# Editing a minibinder against a redoxin domain protein

The target is a redoxin domain protein from Terriglobia, possibly a single domain of the full protein.

Target sequence: MAARRTPKLLQAGARAPDFRLPRLIEGKAGGEATLGELLTGGEALLAFFKVTCPVCQLTFPFLERLHQGTLKIYGISQNDVKDTREFNREFGVTFPTLLDPEDDDFEASNAFGISSVPTMFLVESDGAISRVMEGWSKREIEWLGGKAGVRPFRQGDNVPEWKPG

Starting binder sequence: MPKIILDSSDKLKEALKRLINGEPVDLNEILDYMEELGLDFDWLVWYFSHKYKKSKNKEKVVKAARKLQKQWKKEYGEDLSDEEFEKIL

Predicted structure:
């Protein structure tokens, strides 16, 4: 009985592992999506999260602002349908969300080597990871704003510079 | 047995909800949960700004934030200015 070893977090330059995950559709699980399908039409940001994670709660409203631009964003929730639906409602998330729950032993999260959330991967259309972002970084969100063609922060947004996940 | 990190996140969420509702809550438990989760006052400012914007009863949100500001100063001895917490408004 060996102690479970945490897989290493994938780095920029690595190939993003494929997956097949249920979608959250209108507050219900409905159908599945593969990584290849998500990359149709260009790069995508994959944002792994848990609904109770305070740093995820901070991060996702600003990802939603990025979603108003040209960046494709997918949330990958480690929680069930009900909790994920409530999170999206509370934090105003409208971008597509997939489920990677404990019932499936966090298969995609483990394949990406995630040991904390939020963790985000920018994945190019050819499947290569070009950027890995752990926790909350105001500077990383600003950088993503450049990709999305939007400014994510307004005067009066009171956010930390950095938080670990 | 519940995992400690998962319990702290759930308990923080429930404790903050109670605080905003004006229900009994141990303010030091909130600070302990935040410490276990690696949070500090800058997250609290964001959190209460978020609740202020969404709340129908903004006075309750401000009162909750002020109670935690006071407890933070008492427990940590930090000079956390009223100006920083007024950003919530």
């Amino acid at each position: 009985m060996a102690a479970r070893r945490t897989p290493k977090l994938l780095q920029a330059g690595a190939r993003a592992p494929d997956f097949r995950l249920p979608r959250l559709i209108e507050g219900k699980a409905g159908g599945e999506a593969t990584l290849g399908e998500l990359l149709t039409g260009g790069e995508a940001l994959l944002a792994f999260f848990k609904v109770t994670c305070p740093v995820c709660q901070l991060t996702f409203p600003f990802l939603e602002r990025l979603h108003q631009g040209t960046l494709k964003i997918y949330g990958i929730s480690q929680n069930d349908v009900k909790d994920t639906r409530e999170f999206n409602r509370e934090f105003g998330v409208t971008f597509p969300t997939l489920l990677d729950p404990e019932d499936d032993d966090f298969e995609a999260s483990n394949a990406f080597g995630i040991s904390s959330v939020p963790t985000m991967f920018l994945v190019e259309s050819d499947g290569a990871i070009s950027r890995v972002m752990e926790g909350w970084s105001k500077r990383e969100i600003e950088w993503l704003g450049g990709k999305a063609g939007v400014r994510p922060f307004r005067q009066g947004d009171n956010v930390p510079e950095w938080k670990p996940g | 047995m519940p995992k400690i990190i998962l319990d702290s996140s759930d308990k923080l969420k429930e404790a903050l909800k109670r605080l905003i509702n004006g229900e009994p809550v141990d303010l030091n438990e909130i600070l302990d949960y935040m410490e276990e989760l690696g949070l500090d006052f800058d997250w609290l400012v964001w959190y209460f700004s978020h609740k202020y914007k969404k709340s129908k009863n903004k006075e309750k949100v401000v009162k909750a934030a002020r109670k935690l500001q006071k407890q933070w100063k008492k427990e940590y001895g930090e000079d956390l200015s009223d100006e920083e917490f007024e950003k919530i408004l």

All structures and binding outcomes here come from computation, and none from measurement.

## Step 1: D42E and S49R

What happens when D42E and S49R lengthen two side chains in the binder's third helix?

Prediction: The variant binds much more weakly than the starting design and cannot be placed reliably on the target. Binder Asp42 normally rests against target Pro160 and forms a salt bridge with target Lys163, while binder Ser49 only grazes target Asn158. Glutamate keeps the charge but reaches farther, and arginine adds bulk and positive charge. Either could disturb the fit.

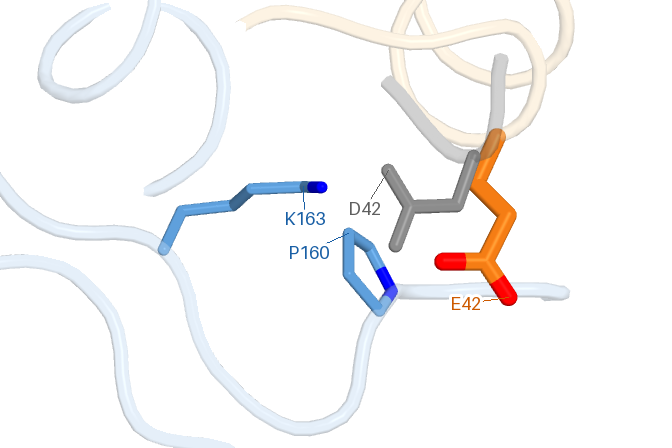
D42E beside target Pro160 and Lys163, with the old side chain gray, the new one orange and target residues blue. The close-ups each come from a single predicted structure, whose polar contacts are dashed; the text follows the consensus of the predictions, so the two can differ.

## Step 2: S9G and K53R

How does the binder respond to S9G in its first helix and K53R in its third?

Prediction: It binds more tightly, and both edits enter the running best. Binder Ser9 lies against target Thr52, which glycine hardly reaches. At binder position 53, neither lysine nor arginine holds a consistent target contact in these structures. The contacts do not explain the gain.

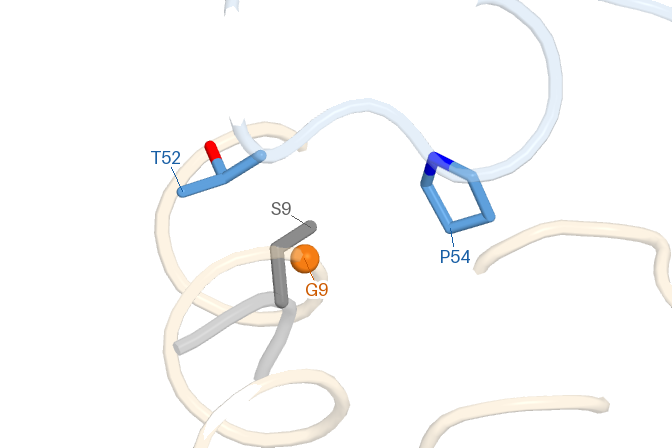
S9G near target Thr52 and Pro54.

## Step 3: L39F and K54Q

What follows from L39F in a binder loop, together with K54Q in the third helix?

Prediction: Binding is far weaker than for the running best, with no dependable bound structure. Binder Leu39 makes a nonpolar contact with target Pro54. Binder Lys54 leans on target Glu90 and hydrogen-bonds to its backbone. A rigid ring may fit poorly in leucine's place, while glutamine gives up length and positive charge beside an acidic residue. Their effects cannot be separated.

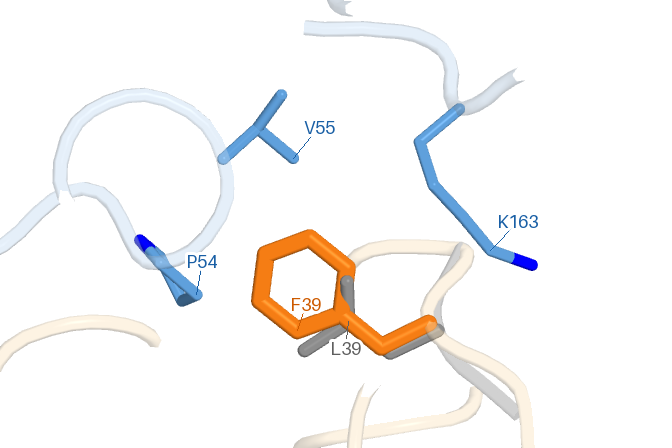
L39F, overlaid on the earlier design's pose, with target Pro54, Val55 and Lys163.

## Step 4: H50N and K51D

How do the neighbouring edits H50N and K51D affect the third helix's fit?

Prediction: This pair binds much more weakly, and its position on the target is uncertain. Binder His50 hydrogen-bonds to target Glu90 and touches target Phe91, while binder Lys51 forms a salt bridge with the same glutamate. Asparagine removes the ring, and aspartate could turn attraction into repulsion. Both are plausible costs.

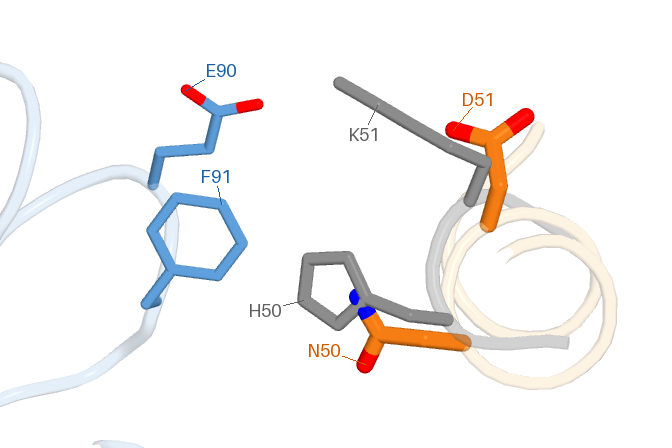
H50N and K51D with target Glu90 and Phe91.

## Step 5: K13R and W43Y

What if K13R exchanges basic residues in the first helix and W43Y exchanges aromatic ones in the third?

Prediction: Binding weakens sharply, and no convincing complex emerges. Binder Lys13 only brushes target Thr52. Binder Trp43 covers target Pro54 and Leu58 and hydrogen-bonds to the Pro54 backbone. Tyrosine is smaller and holds its hydrogen-bond donor elsewhere, so it may fail to fill both roles, although K13R could also contribute.

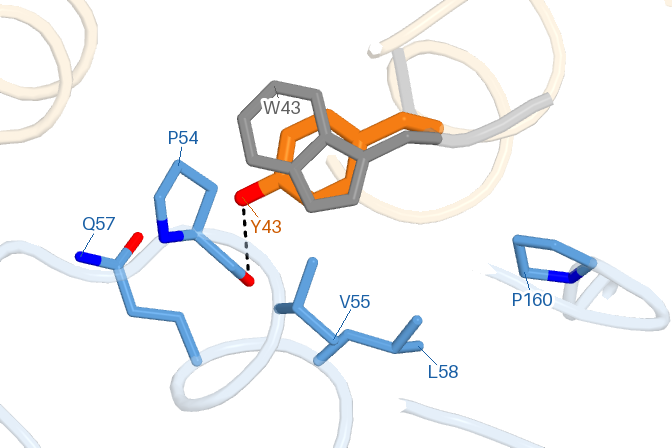
W43Y with target Pro54, Val55, Gln57, Leu58 and Pro160.

## Step 6: H50F

What does H50F do by putting a nonpolar ring in the third helix?

Prediction: Binding is tighter, and H50F joins the running best. Binder Phe50 gives up histidine's hydrogen bond to target Glu90, but keeps contact with target Phe91 and also reaches target Pro61. This patch seems to favor nonpolar surface over that hydrogen bond.

The binder also shifts. Its Trp46 now meets target Phe62 and Val159, and its Lys13 forms a salt bridge with target Glu90, while its Lys54 stops leaning on that glutamate. The gain may partly reflect this new seating.

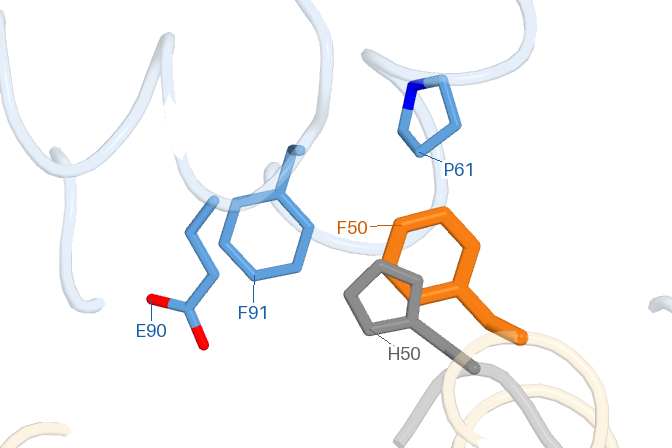
H50F with target Pro61, Glu90 and Phe91.

## Step 7: W46L

How does W46L, an aromatic-to-aliphatic edit in the third helix, fare?

Prediction: The variant binds far more weakly and has no reliable placement. Binder Trp46 spans target Gln57, Leu58, Phe62 and Val159, touching both a helix and a loop. Leucine is also hydrophobic but probably too small to bridge them. Since this edit comes alone, the loss can be assigned to it.

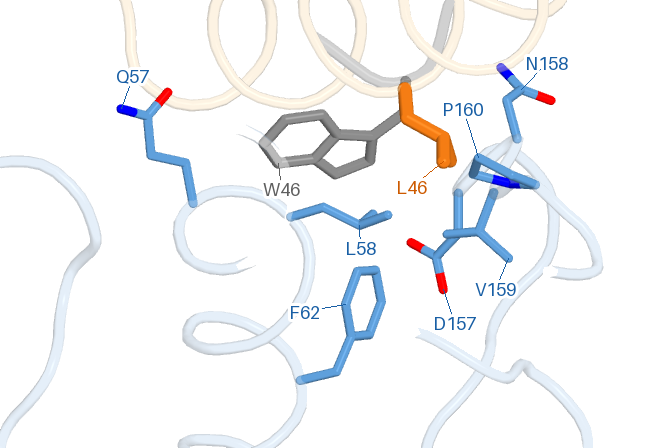
W46L, overlaid on the earlier design's pose, with target Gln57, Leu58, Phe62 and Asp157 through Pro160.

## Step 8: K3Y and L39W

What comes of adding aromatics through K3Y in the first helix and L39W in the loop?

Prediction: Binding becomes much weaker, leaving the bound arrangement in doubt. In the running best, binder Lys3 lies along target Phe106 and binder Leu39 against target Pro54. Rings might seem natural partners for both, but they need room and a suitable angle. Either replacement could crowd its site.

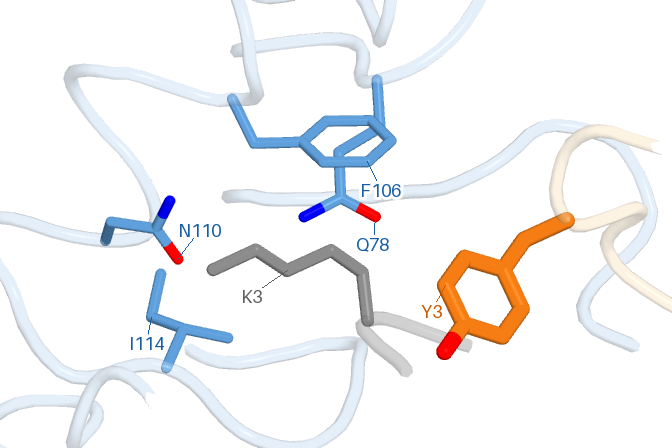
K3Y, overlaid on the earlier design's pose, with target Gln78, Phe106, Asn110 and Ile114.

## Step 9: W43I and V45Q

Where do W43I and V45Q, both in the third helix, leave the design?

Prediction: It binds much more weakly, without a trustworthy pose. Isoleucine lacks both the broad ring that binder Trp43 lays over target Pro54 and Leu58 and its hydrogen-bond donor. Glutamine replaces binder Val45, which touches target Asn158, with something longer and polar. Losing tryptophan is a likely cause, as in step 5, but again it is not isolated.

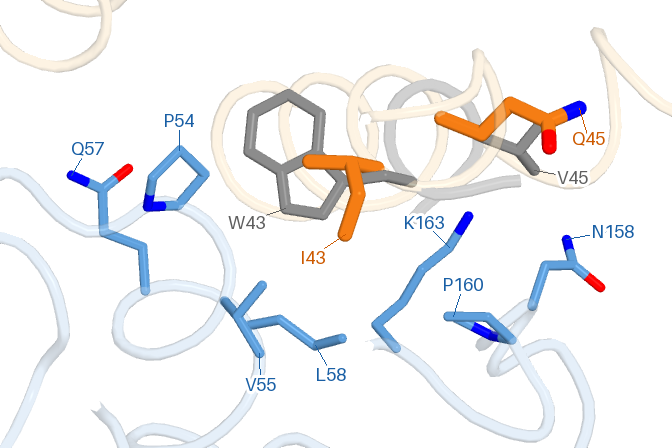
W43I and V45Q with target residues including Pro54, Leu58 and Asn158.

## Step 10: L6Y and L39W

What happens when L39W is paired with L6Y in the first helix?

Prediction: Far weaker binding results, and the model cannot settle on a complex. Binder Leu6 nestles against target Thr52 and Cys53, just along the chain from binder Leu39's partner, Pro54. This stretch may have little room for larger rings. L39W is shared with step 8, which makes it suspect without clearing the accompanying edits.

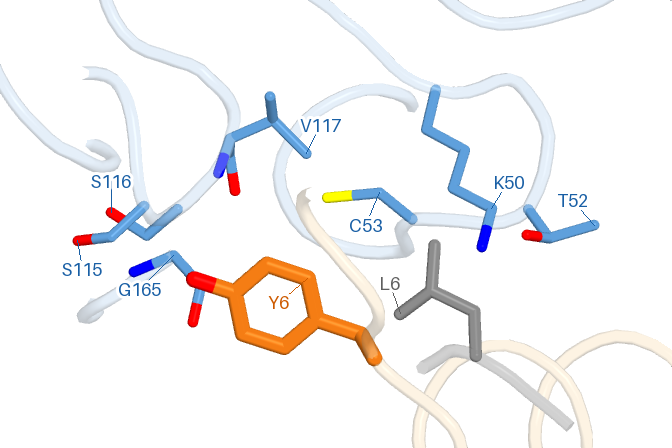
L6Y with target residues including Lys50, Thr52, Cys53 and Val117.

## Step 11: V45L and E75R

What is the effect of V45L in the third helix and the charge reversal E75R in the fourth?

Prediction: The design binds more tightly, so both edits are carried forward. Binder Leu45 touches target Asn158 less than valine does, but neighbouring binder Trp46 gains a backbone-to-backbone hydrogen bond with that asparagine. Leucine may let the two main chains settle together. Binder position 75 has no lasting target contact before or after, though an indirect effect remains possible.

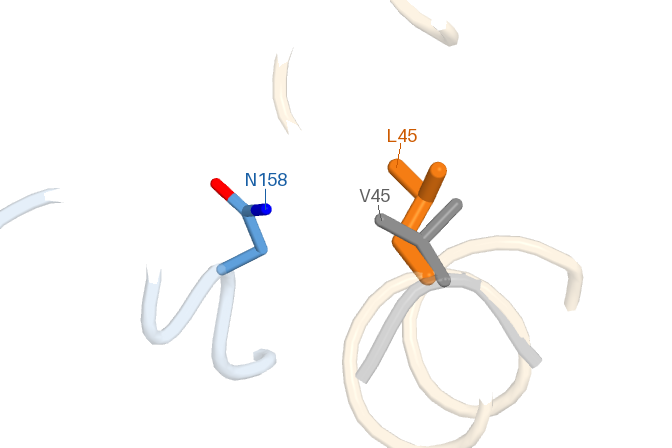
V45L beside target Asn158.

## Step 12: L45I and R53K

How much do two conservative third-helix edits, L45I and R53K, matter?

Prediction: Binding is weaker, and the running best stands. Binder Arg53 by now forms a salt bridge with target Asp157 and a hydrogen bond to the target Gly156 backbone, despite the like charge of target Arg65 nearby. Lysine scarcely reaches either partner.

Binder Ile45 presses more closely on target Asn158, yet binder Trp46 and Ser49 lose their hydrogen bonds to it, and Trp46 loses target Val159. Isoleucine, branched near the backbone like valine, may hold this loop away, or arginine may be needed to secure it.

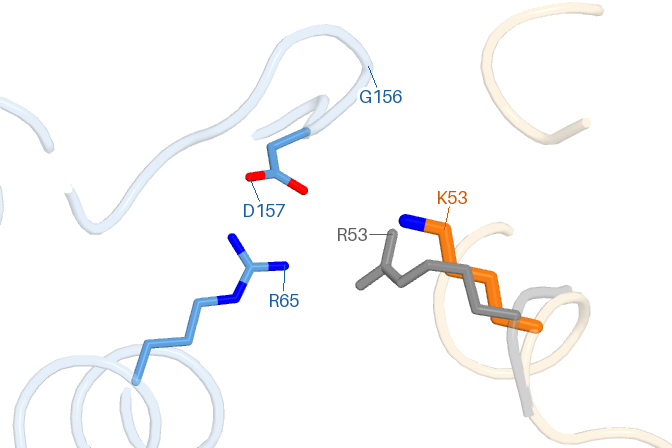
R53K with target Arg65, Gly156 and Asp157.

## Step 13: L39D and F50Y

What if L39D adds a charge to the loop while F50Y adds a hydroxyl to the third helix?

Prediction: The variant binds far more weakly, with no credible docking arrangement. Aspartate replaces binder Leu39's nonpolar contact with target Pro54. Tyrosine brings a polar tip to where binder Phe50 meets target Pro61 and Phe91. Burying either polar group without a partner would be costly, but their shares are unknown.

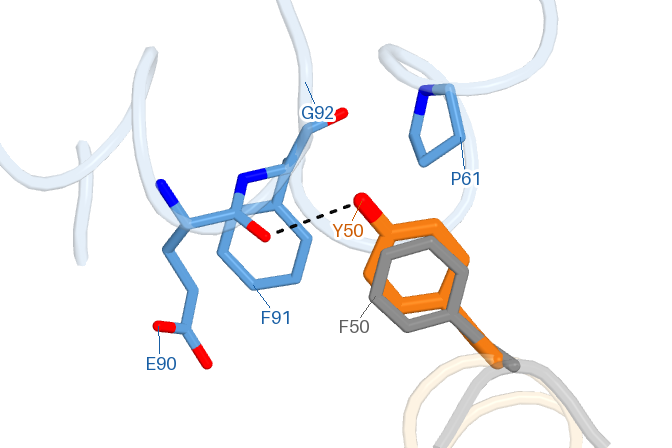
F50Y with target Pro61, Glu90, Phe91 and Gly92.

## Step 14: D42E

What does D42E do on its own in the third helix?

Prediction: It binds more weakly than the running best. Binder Glu42 preserves the contact with target Pro160 and the salt bridge to target Lys163, and binder Met1 newly touches target Ile114. These contacts do not account for the decline, though ordering a longer, more flexible side chain may carry a cost. The larger drop in step 1 hints that S49R also hurt, albeit in a different background.

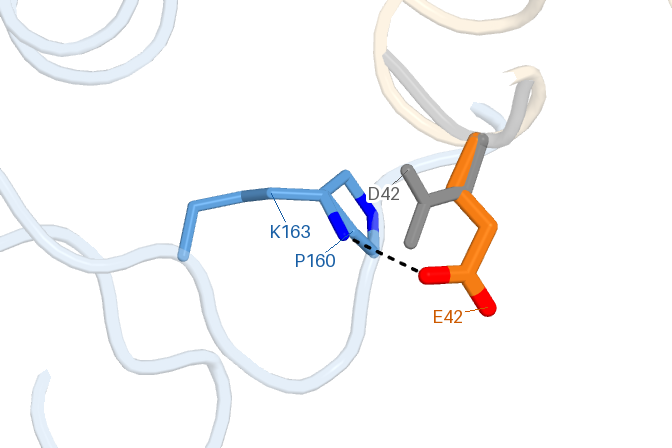
D42E with target Pro160 and Lys163.

## Step 15: F50N

How does the third helix take a small amide through F50N?

Prediction: Binding is much weaker. Binder Asn50 keeps no stable target contact, leaving target Pro61 and Phe91 without their partner ring. Binder Lys51 also loses its salt bridge to target Glu90, and a new contact between binder Leu37 and target Pro54 does not compensate. Together with step 6, this suggests that position 50 needs a sizeable nonpolar surface.

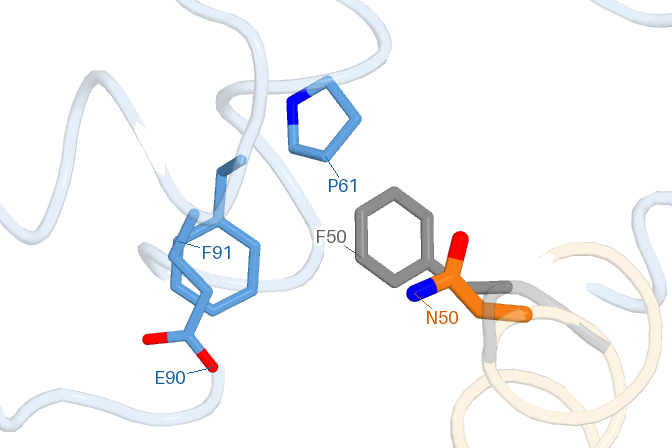
F50N with target Pro61, Glu90 and Phe91.

## Step 16: D42E and W43F

What changes when D42E is combined with W43F next door?

Prediction: This variant binds far more weakly than the running best. Binder Glu42 again retains target Pro160 and Lys163, and binder Met1 picks up target Phe106. Binder Phe43 still touches target Pro54, but loses tryptophan's hydrogen bond and its reach to target Leu58. D42E alone costs less in the same background, so the extra loss points to W43F.

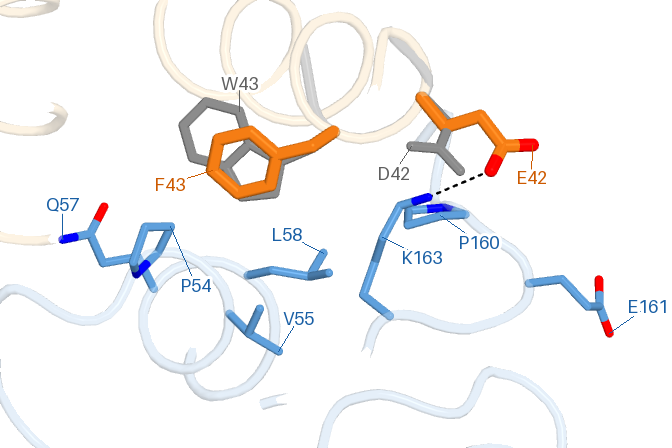
W43F and D42E with target residues including Pro54, Leu58, Pro160 and Lys163.

## What this target wants from a binder

The best design overall comes from step 11 and carries S9G, V45L, H50F, K53R and E75R. It is predicted to bind far more tightly than the starting design, with a confidently modelled interface.

Final binder sequence: MPKIILDSGDKLKEALKRLINGEPVDLNEILDYMEELGLDFDWLLWYFSFKYRKSKNKEKVVKAARKLQKQWKKRYGEDLSDEEFEKIL

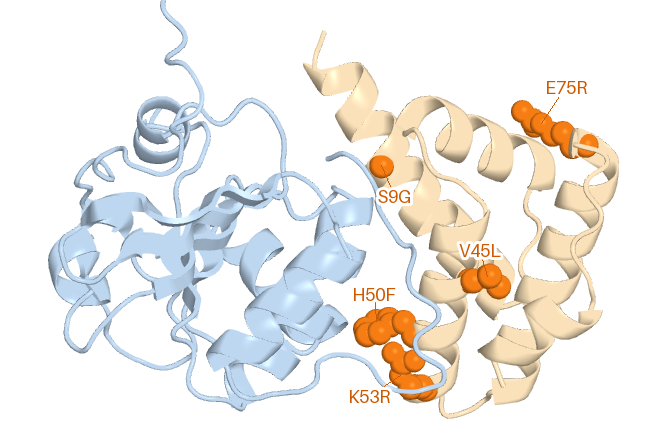
The final complex, with the target pale blue, the binder pale orange and side chains that differ from the start as orange spheres.

The predictions favor an aromatic core along the binder's third helix. Binder Trp43 supplies breadth and a hydrogen-bond donor at target Pro54 and Leu58. Binder Trp46 bridges the target helix bearing Leu58 and Phe62 to the loop at Asn158 and Val159. Binder Phe50 offers a nonpolar ring to target Pro61 and Phe91.

Around that core, they favor complementary charges: binder Asp42, rather than glutamate, at target Lys163; binder Lys13 and Lys51 at target Glu90; and binder Arg53 at target Asp157. They also favor binder Leu39 beside target Pro54, and binder Leu45 with Ser49 along target Asn158. Apart from Asp42, these choices rest on contacts and paired edits, so they are less certain.

The predictions argue most clearly against shrinking either tryptophan or putting a small polar residue at binder position 50. More tentatively, they discourage rings or negative charge at binder position 39 and an acid facing target Glu90.